The target is the phage gp6-like head-tail connector protein from Eubacteriales.

Target sequence: MKKEVLMSLLKQDLNRTGVTLDDDYLSALIQAAISRLVRQGIRLENNEEYQILIVGTAAWMYRKRINGEAMPMYLRAMRNDILVSQKMRVVGTYDG

Starting minibinder sequence: SLSPDEAIAAAARSGASTFALRLLILLLRFDPEDLEEPAKGISREDYDAVRAAALASDIDPDDRERKLRVLERNIQ

This is the structural model for those sequences.
């Protein structure tokens, strides 16, 4: 997963395209979002869906620092659906 | 006690429905709030399957009970 792509997408989400003032902080948020998702059991893949999930999580972490907002329902649903899909594929391959 | 993945696999071997398995996955990995919408309309049969697997798992007992209460209050 290329961090430059994630950074560009995160800036687009935050409406900060072309702004570099917060780059170190935004990079730390991307890493924190990745770490959080991995600890929850998600195996991160390199595609658009996972880019959206990582960026959305990082953007949420940014916004909650400012306004205390809860994780958006759509993002929780996306995260949850991805994990469920991953685990259900494994269930289908077990030798009973 | 079983790890979350082992508990999921055991429930699948026991014939738990896809609905029950999806709820079990969420229960073992996420917060009680994440169960509210997915738990709507759970049958007693599916609830019993999820409860049995969760009790066999190694997750924190207090956290487990909070999550099972979310499911239980949604039994149709």
């Amino acid at each position: 997963m290329k961090k430059e792509v994630l950074m560009s997408l995160l800036k687009q989400d935050l409406n900060r395209t072309g702004v570099t003032l917060d780059d170190d902080y935004l990079s730390a948020l991307i890493q924190a979002a990745i770490s959080r998702l991995v600890r929850q059991g998600i195996r991160l893949e390199n595609n658009e869906e996972y880019q959206i999930l990582i960026v959305g999580t990082a953007a949420w972490m940014y916004r909650k620092r400012i306004n205390g907002e809860a994780m958006p329902m759509y993002l929780r649903a996306m995260r949850n659906d991805i994990l469920v899909s991953q685990k259900m594929r494994v269930v289908g391959t077990y030798d009973g | 006690s079983l790890s979350p993945d082992e508990a999921i696999a055991a429930a699948a071997r026991s014939g738990a429905s896809t609905f029950a398995l999806r709820l079990l996955i969420l229960l073992l990995r996420f917060d009680p709030e994440d169960l509210e919408e997915p738990a709507k309309g759970i049958s007693r049969e599916d609830y019993d399957a999820v409860r049995a697997a969760a009790l066999a798992s190694d997750i924190d007992p207090d956290d487990r009970e909070r999550k099972l209460r979310v499911l239980e209050r949604n039994i149709q």

All structures and binding outcomes here are computed predictions, not measurements.

## Alanine at position 21

With alanine in place of the binder's Leu21, predicted affinity is lower than that of the starting design, which remains the running best. Leu21, on the second helix, rests against the target's Met88. The variant yields no reliable model of the complex, but a methyl group is probably too short to preserve this hydrophobic contact.

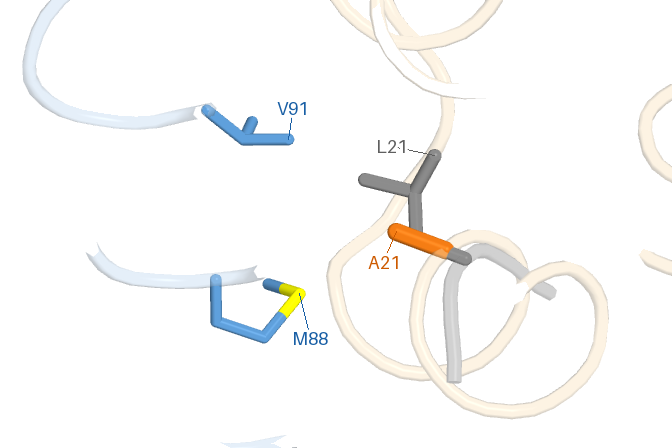
Alanine in place of Leu21 near the target's Met88 and Val91, with the old side chain gray, the new one orange and target residues blue. Dashes in these pictures mark polar contacts in a single prediction; the description keeps to bonds found in a majority of the models.

## Tyrosine at position 5

Tyrosine in place of Asp5 brings a large loss in computed affinity. Asp5, on the binder's first helix, forms a salt bridge with the target's Lys87. The variant cannot be placed with confidence, and the missing negative charge is a likely cause.

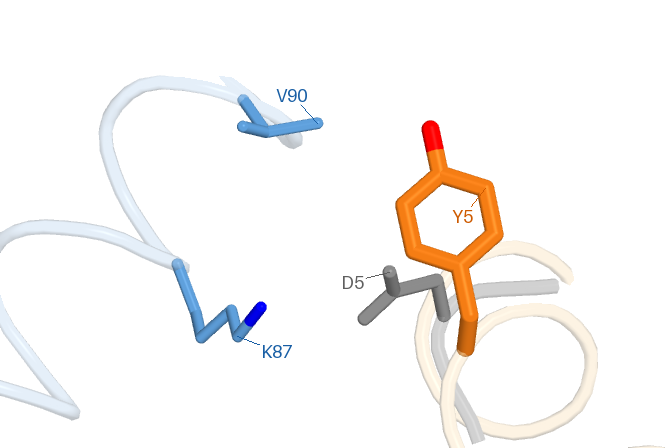
Tyrosine in place of Asp5, with the target's Lys87 and Val90.

## Glutamate at position 30

The variant with glutamate in place of Phe30 is predicted to be a much weaker binder than the running best. From a binder loop, Phe30 lies against the target's Gln40, Arg79, Asn80 and Leu83. No dependable arrangement emerges for glutamate. Although the target's Arg79 could offer a countercharge, this site appears to need nonpolar surface.

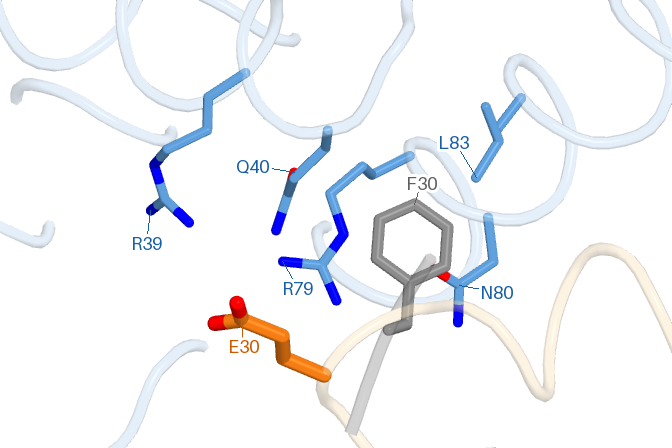
Glutamate in place of Phe30, with the target's Arg39, Gln40, Arg79, Asn80 and Leu83.

## Glutamate at position 12

The modelled outcome of glutamate in place of Ala12 is a loss of binding. On the binder's first helix, Ala12 only grazes the target's Val91, and glutamate finds no lasting partner. The contacts explain little, though a charge may be unwelcome so near a hydrophobic residue.

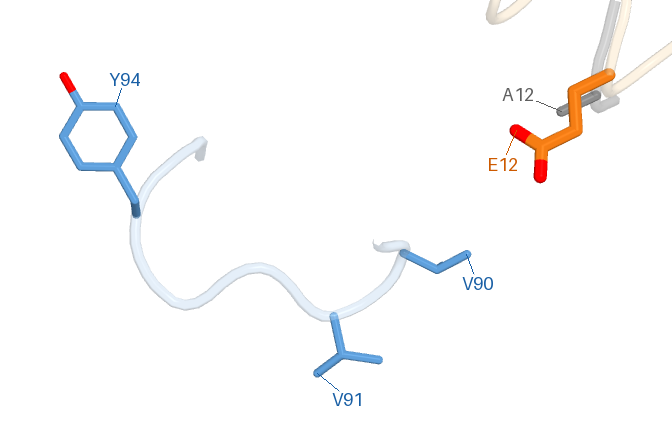
Glutamate in place of Ala12, with the target's Val90, Val91 and Tyr94.

## Leucine at position 30

Given leucine in place of Phe30, binding is expected to improve greatly, and this variant becomes the running best. Leucine keeps the contacts with the target's Gln40, Arg79 and Leu83 while letting go of Asn80. Elsewhere, the binder's Ile8 meets the target's Val91, and the binder's Arg22 forms a salt bridge with the target's Asp81. The binder's Ile25 and Asp34 lose, respectively, a contact with the target's Leu83 and a hydrogen bond to its Asn80. A smaller, nonaromatic hydrophobe may let the whole binder settle more favorably.

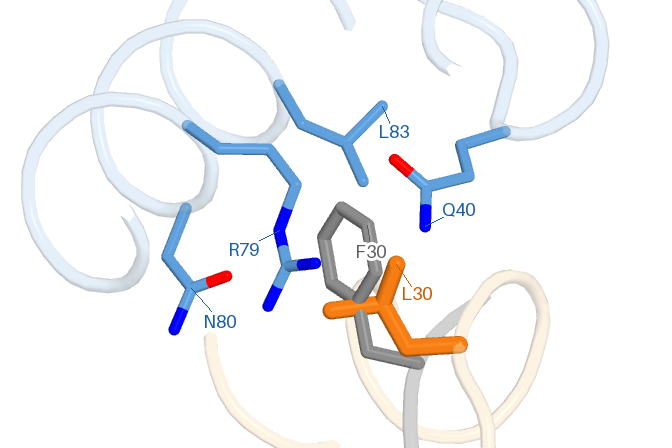
Leucine in place of Phe30, with the target's Gln40, Arg79, Asn80 and Leu83.

## Tryptophan at position 25

Tryptophan in place of Ile25 likely means much worse binding. Ile25 sits on the binder's second helix, at the heart of the interface, against the target's Val84, Lys87 and Met88. The variant has no trustworthy bound structure, which suggests that a site shaped to isoleucine cannot accommodate an indole ring.

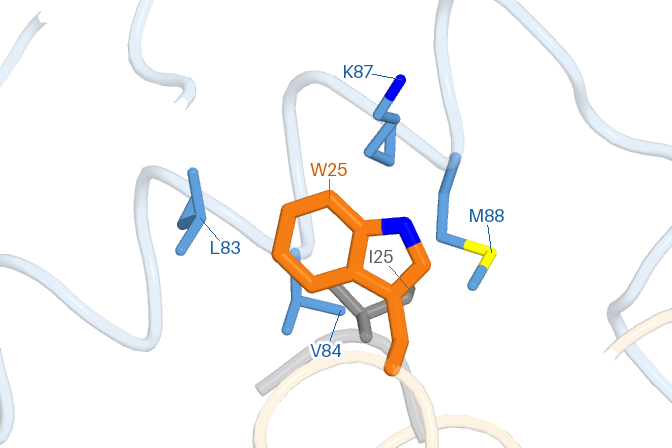
Tryptophan in place of Ile25, with the target's Leu83, Val84, Lys87 and Met88.

## Tyrosine at position 29

With tyrosine in place of Arg29, predicted affinity is about the same, and the mutation is not kept. Arg29, on the binder's second helix, touches the target's Gln40 and Leu83 but brings its positive charge near the target's Lys87. Tyrosine leaves Gln40, retains Leu83, and both leans on Lys87 and hydrogen bonds to it. The binder's Ile25 also regains the target's Leu83. The gains and losses seem to cancel.

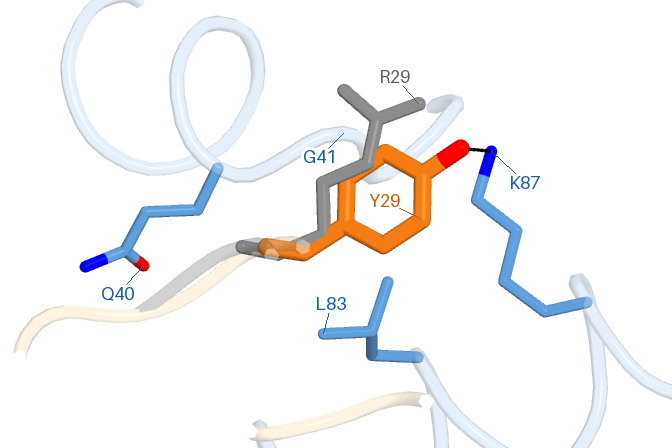
Tyrosine in place of Arg29, with the target's Gln40, Gly41, Leu83 and Lys87.

## Tryptophan at position 5

Tryptophan in place of Asp5 brings a loss in computed affinity. The ring rests on the target's Val90, but the salt bridge to the target's Lys87 is gone. Both aromatic replacements here remove the charge and both fare worse, so the ion pair appears to be worth more than added nonpolar surface.

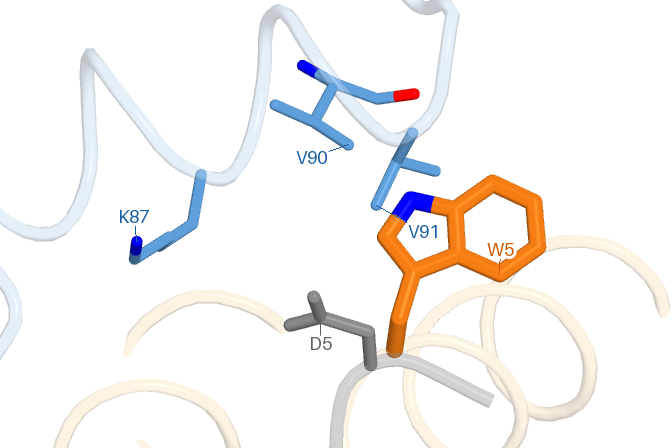
Tryptophan in place of Asp5, with the target's Lys87, Val90 and Val91.

## Phenylalanine at position 29

The variant with phenylalanine in place of Arg29 is predicted to bind about as well as the running best, which stays unchanged. The ring gives up the target's Gln40 and Leu83 to lie against Lys87, and the binder's Ile25 again picks up Leu83. Since phenylalanine and tyrosine fare alike, the tyrosine hydroxyl seems to add little, and relieving the like-charge pairing gives no net benefit with either ring.

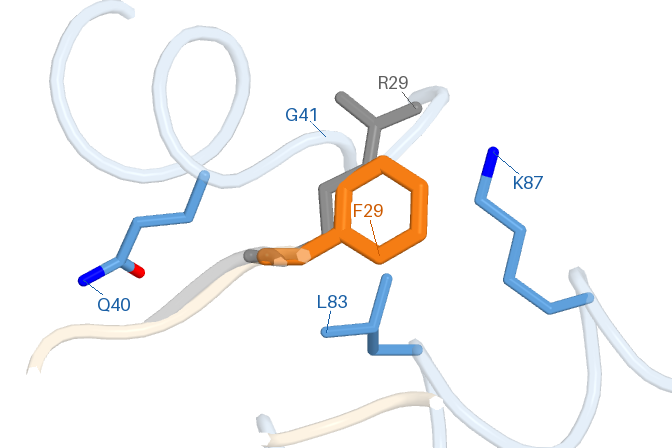
Phenylalanine in place of Arg29, with the target's Gln40, Gly41, Leu83 and Lys87.

## Arginine at position 30

The modelled outcome of arginine in place of Leu30 is a large loss of binding. Leucine's fit against the target's Gln40, Arg79 and Leu83 gives way to no credible complex. Repulsion from Arg79 may contribute, but glutamate also fares badly, so the broader problem is probably a charge of either sign at a hydrophobic site.

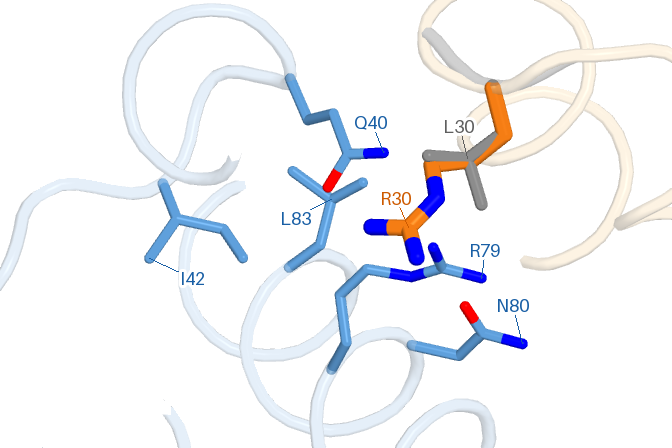
Arginine in place of Leu30, with the variant laid onto the earlier design's pose beside the target's Gln40, Ile42, Arg79, Asn80 and Leu83.

## Leucine at position 25

Given leucine in place of Ile25, binding is expected to be greatly diminished. Leucine keeps the target's Val84 and Lys87 but trades Met88 for Leu83. The binder's first helix suffers too, as Asp5 loses its salt bridge to the target's Lys87 and Ile8 leaves the target's Val91. The two side chains are isomers, so shape is the likely issue: branching at the beta carbon may be what seats the binder against this target helix.

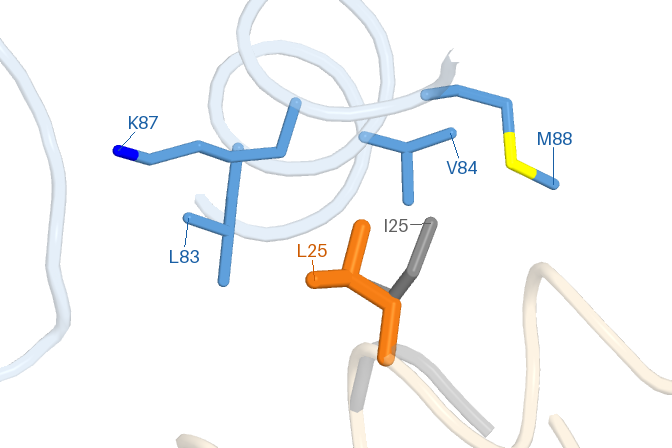
Leucine in place of Ile25, with the target's Leu83, Val84, Lys87 and Met88.

## Isoleucine at position 37

Isoleucine in place of Glu37 likely means better binding, and it joins Leu30 in the running best. Glu37, in the binder's loop, touches the target's Met73, whereas isoleucine holds no steady contact. The gains lie elsewhere: the binder's Ile25 reaches the target's Leu83, while the binder's Asp34 and Glu36 hydrogen bond to the target's Asn80, the former through a backbone interaction. The benefit therefore looks indirect, perhaps arising from a change in how the loop lies.

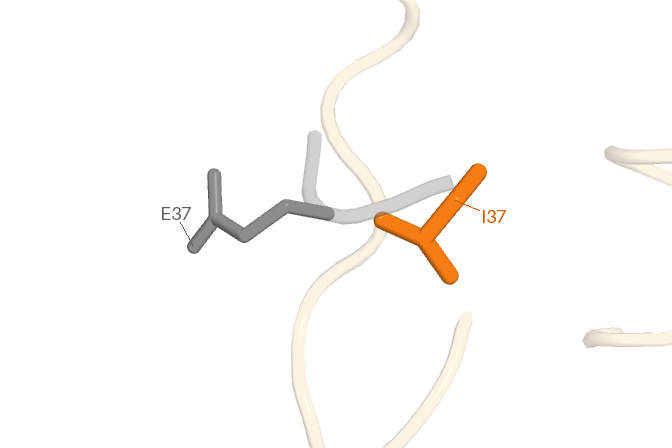
Isoleucine in place of Glu37, with the old binder laid onto the new pose and no target residue close enough to be drawn.

## Tyrosine at position 30

With tyrosine in place of Leu30, predicted affinity is far lower. Tyrosine keeps all of leucine's partners on the target, adds Asn80 and hydrogen bonds to the backbone of Gln40. Its footprint resembles that of the original phenylalanine, which also trails leucine by a wide margin. An aromatic ring seems to fit this site poorly, however extensive its contacts look.

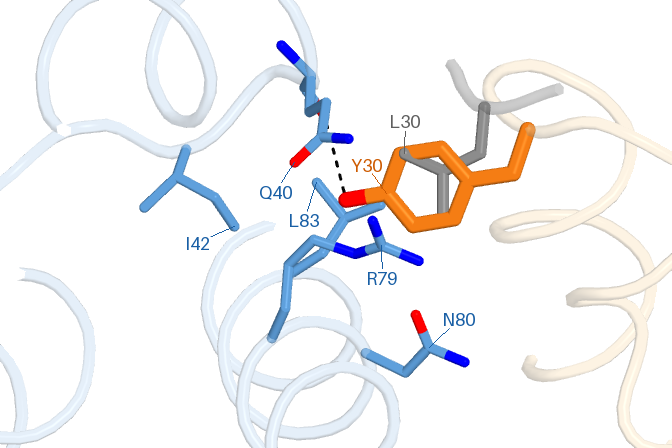
Tyrosine in place of Leu30, with the target's Gln40, Ile42, Arg79, Asn80 and Leu83.

## Lysine at position 22

Lysine in place of Arg22 brings a large loss in computed affinity. Arg22, on the binder's second helix, lies on the target's Val84 and forms a salt bridge with its Asp81. Lysine keeps only the Val84 contact. In the binder's loop, Glu36 moves away from the like charge of Asp81 and pairs with the target's Arg76, while Asp34 loses its backbone hydrogen bond to the target's Asn80. Positive charge alone is apparently insufficient, and the reach and geometry of the guanidinium group probably matter.

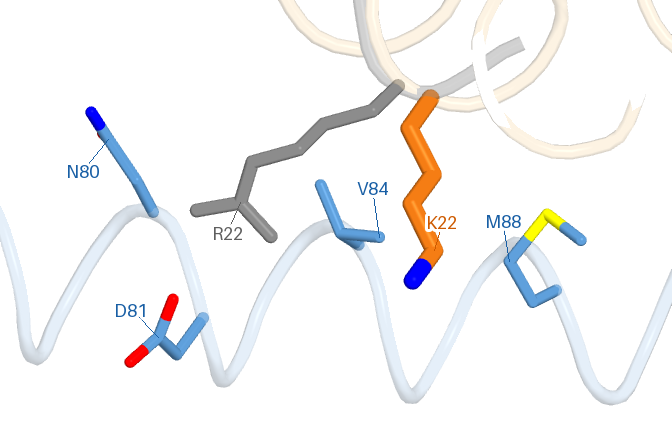
Lysine in place of Arg22, with the target's Asn80, Asp81, Val84 and Met88.

## Valine at position 30

The variant with valine in place of Leu30 is predicted to be a weaker binder than the running best. Valine loses the target's Gln40 and merely brushes Arg79, Asn80 and Leu83, although the binder's Glu36 now rests against Asn80. The penalty is milder than for tyrosine, consistent with a side chain that has suitable chemistry but is too short.

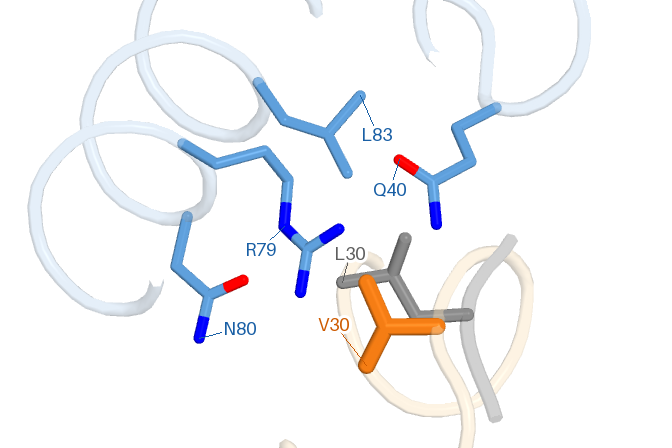
Valine in place of Leu30, with the target's Gln40, Arg79, Asn80 and Leu83.

## Tyrosine at position 9

The modelled outcome of tyrosine in place of Ala9 is no real change in binding, so alanine stays. Ala9, on the binder's first helix, touches the target's Tyr94. Tyrosine keeps that contact, adds the target's Val91 and hydrogen bonds to its Asp95. These additions involve the end of the target chain, where flexibility may limit their value.

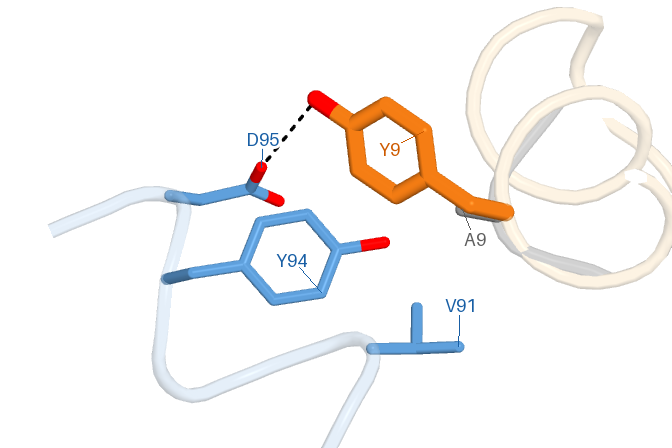
Tyrosine in place of Ala9, with the target's Val91, Tyr94 and Asp95.

## Glutamine at position 30

Given glutamine in place of Leu30, binding is expected to fall sharply. Glutamine still touches the target's Gln40 and Leu83 and gains a hydrogen bond to Gln40, but it loses Arg79. Because it is near leucine in size, polarity is the likely cause: the new bond may not repay the cost of stripping water from an amide.

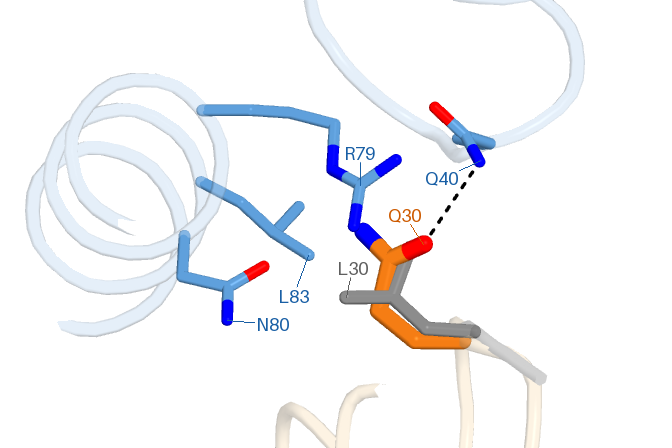
Glutamine in place of Leu30, with the target's Gln40, Arg79, Asn80 and Leu83.

## Methionine at position 31

Methionine in place of Asp31 likely leaves binding unchanged, and it is not carried forward. In the binder's loop, Asp31 makes only glancing contact with the target's Arg36, and methionine makes none that persists. Despite their opposite charges, the aspartate and arginine appear to contribute little as a pair.

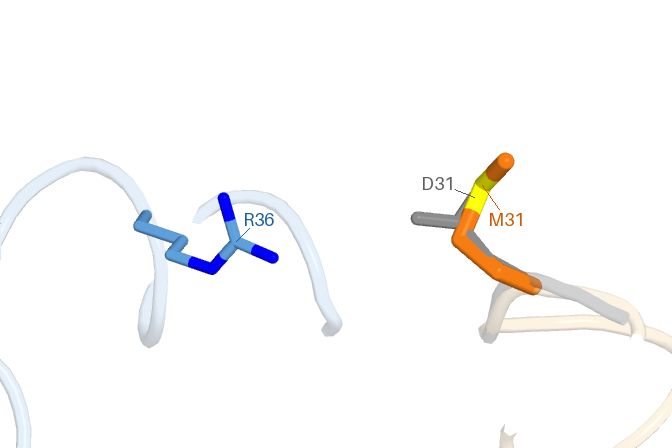
Methionine in place of Asp31, with the target's Arg36.

## Phenylalanine at position 13

With phenylalanine in place of Arg13, predicted affinity is essentially the same, and the running best stands. Arg13, on the binder's first helix, just skims the target's Tyr94, and phenylalanine forms no stable contact. The position seems too peripheral for this change to matter.

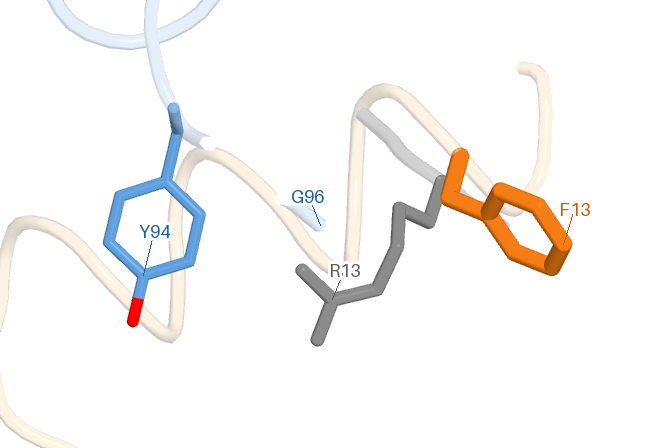
Phenylalanine in place of Arg13, with the target's Tyr94 and Gly96.

## The overall best design

The best design carries leucine in place of Phe30 and isoleucine in place of Glu37. Its interface is modelled with confidence, and it is predicted to bind far better than the starting design.

Final sequence: SLSPDEAIAAAARSGASTFALRLLILLLRLDPEDLEIPAKGISREDYDAVRAAALASDIDPDDRERKLRVLERNIQ

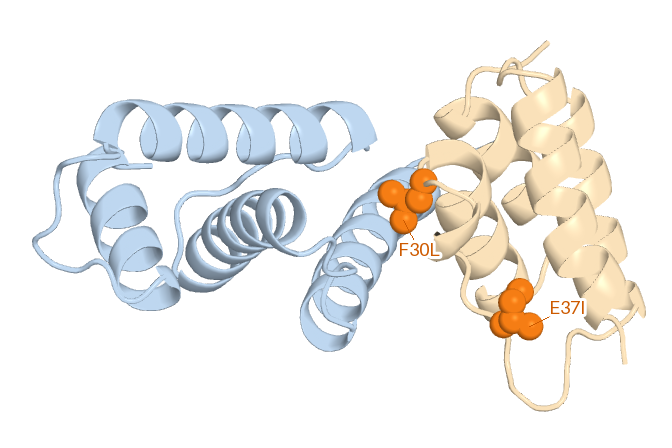
The whole final complex, with the target pale blue, the binder pale orange and the side chains that differ from the start as orange spheres.

## What this target wants from a binder

The predictions favor closely fitted aliphatic side chains along the target helix that bears Leu83, Val84 and Met88. On the binder, Leu21 covers the target's Met88, and Ile25 spans the stretch from Leu83 to Met88, where neither leucine nor tryptophan can stand in for it. The binder's Leu26, never varied, lies on the target's Asn80 and Val84. Binder position 30 favors leucine against the target's Gln40, Arg79 and Leu83, with valine apparently too short and aromatic, polar or charged residues much less suitable.

Around this core, the predictions favor specific salt bridges: the binder's Asp5 with the target's Lys87, and arginine rather than lysine at binder position 22 with the target's Asp81. In the binder's loop, Asp34 pairs with the target's Arg79 and joins Glu36 in hydrogen bonding to the target's Asn80, while isoleucine at position 37 seems to help indirectly.

Binder positions 9, 13, 29 and 31 tolerate the replacements tried but gain nothing from them. The changes to avoid are shortening or reshaping the core side chains, removing the salt bridges at binder positions 5 and 22, and placing glutamate at position 12. At this target, the predictions reward a good fit more than extra contacts or hydrogen bonds.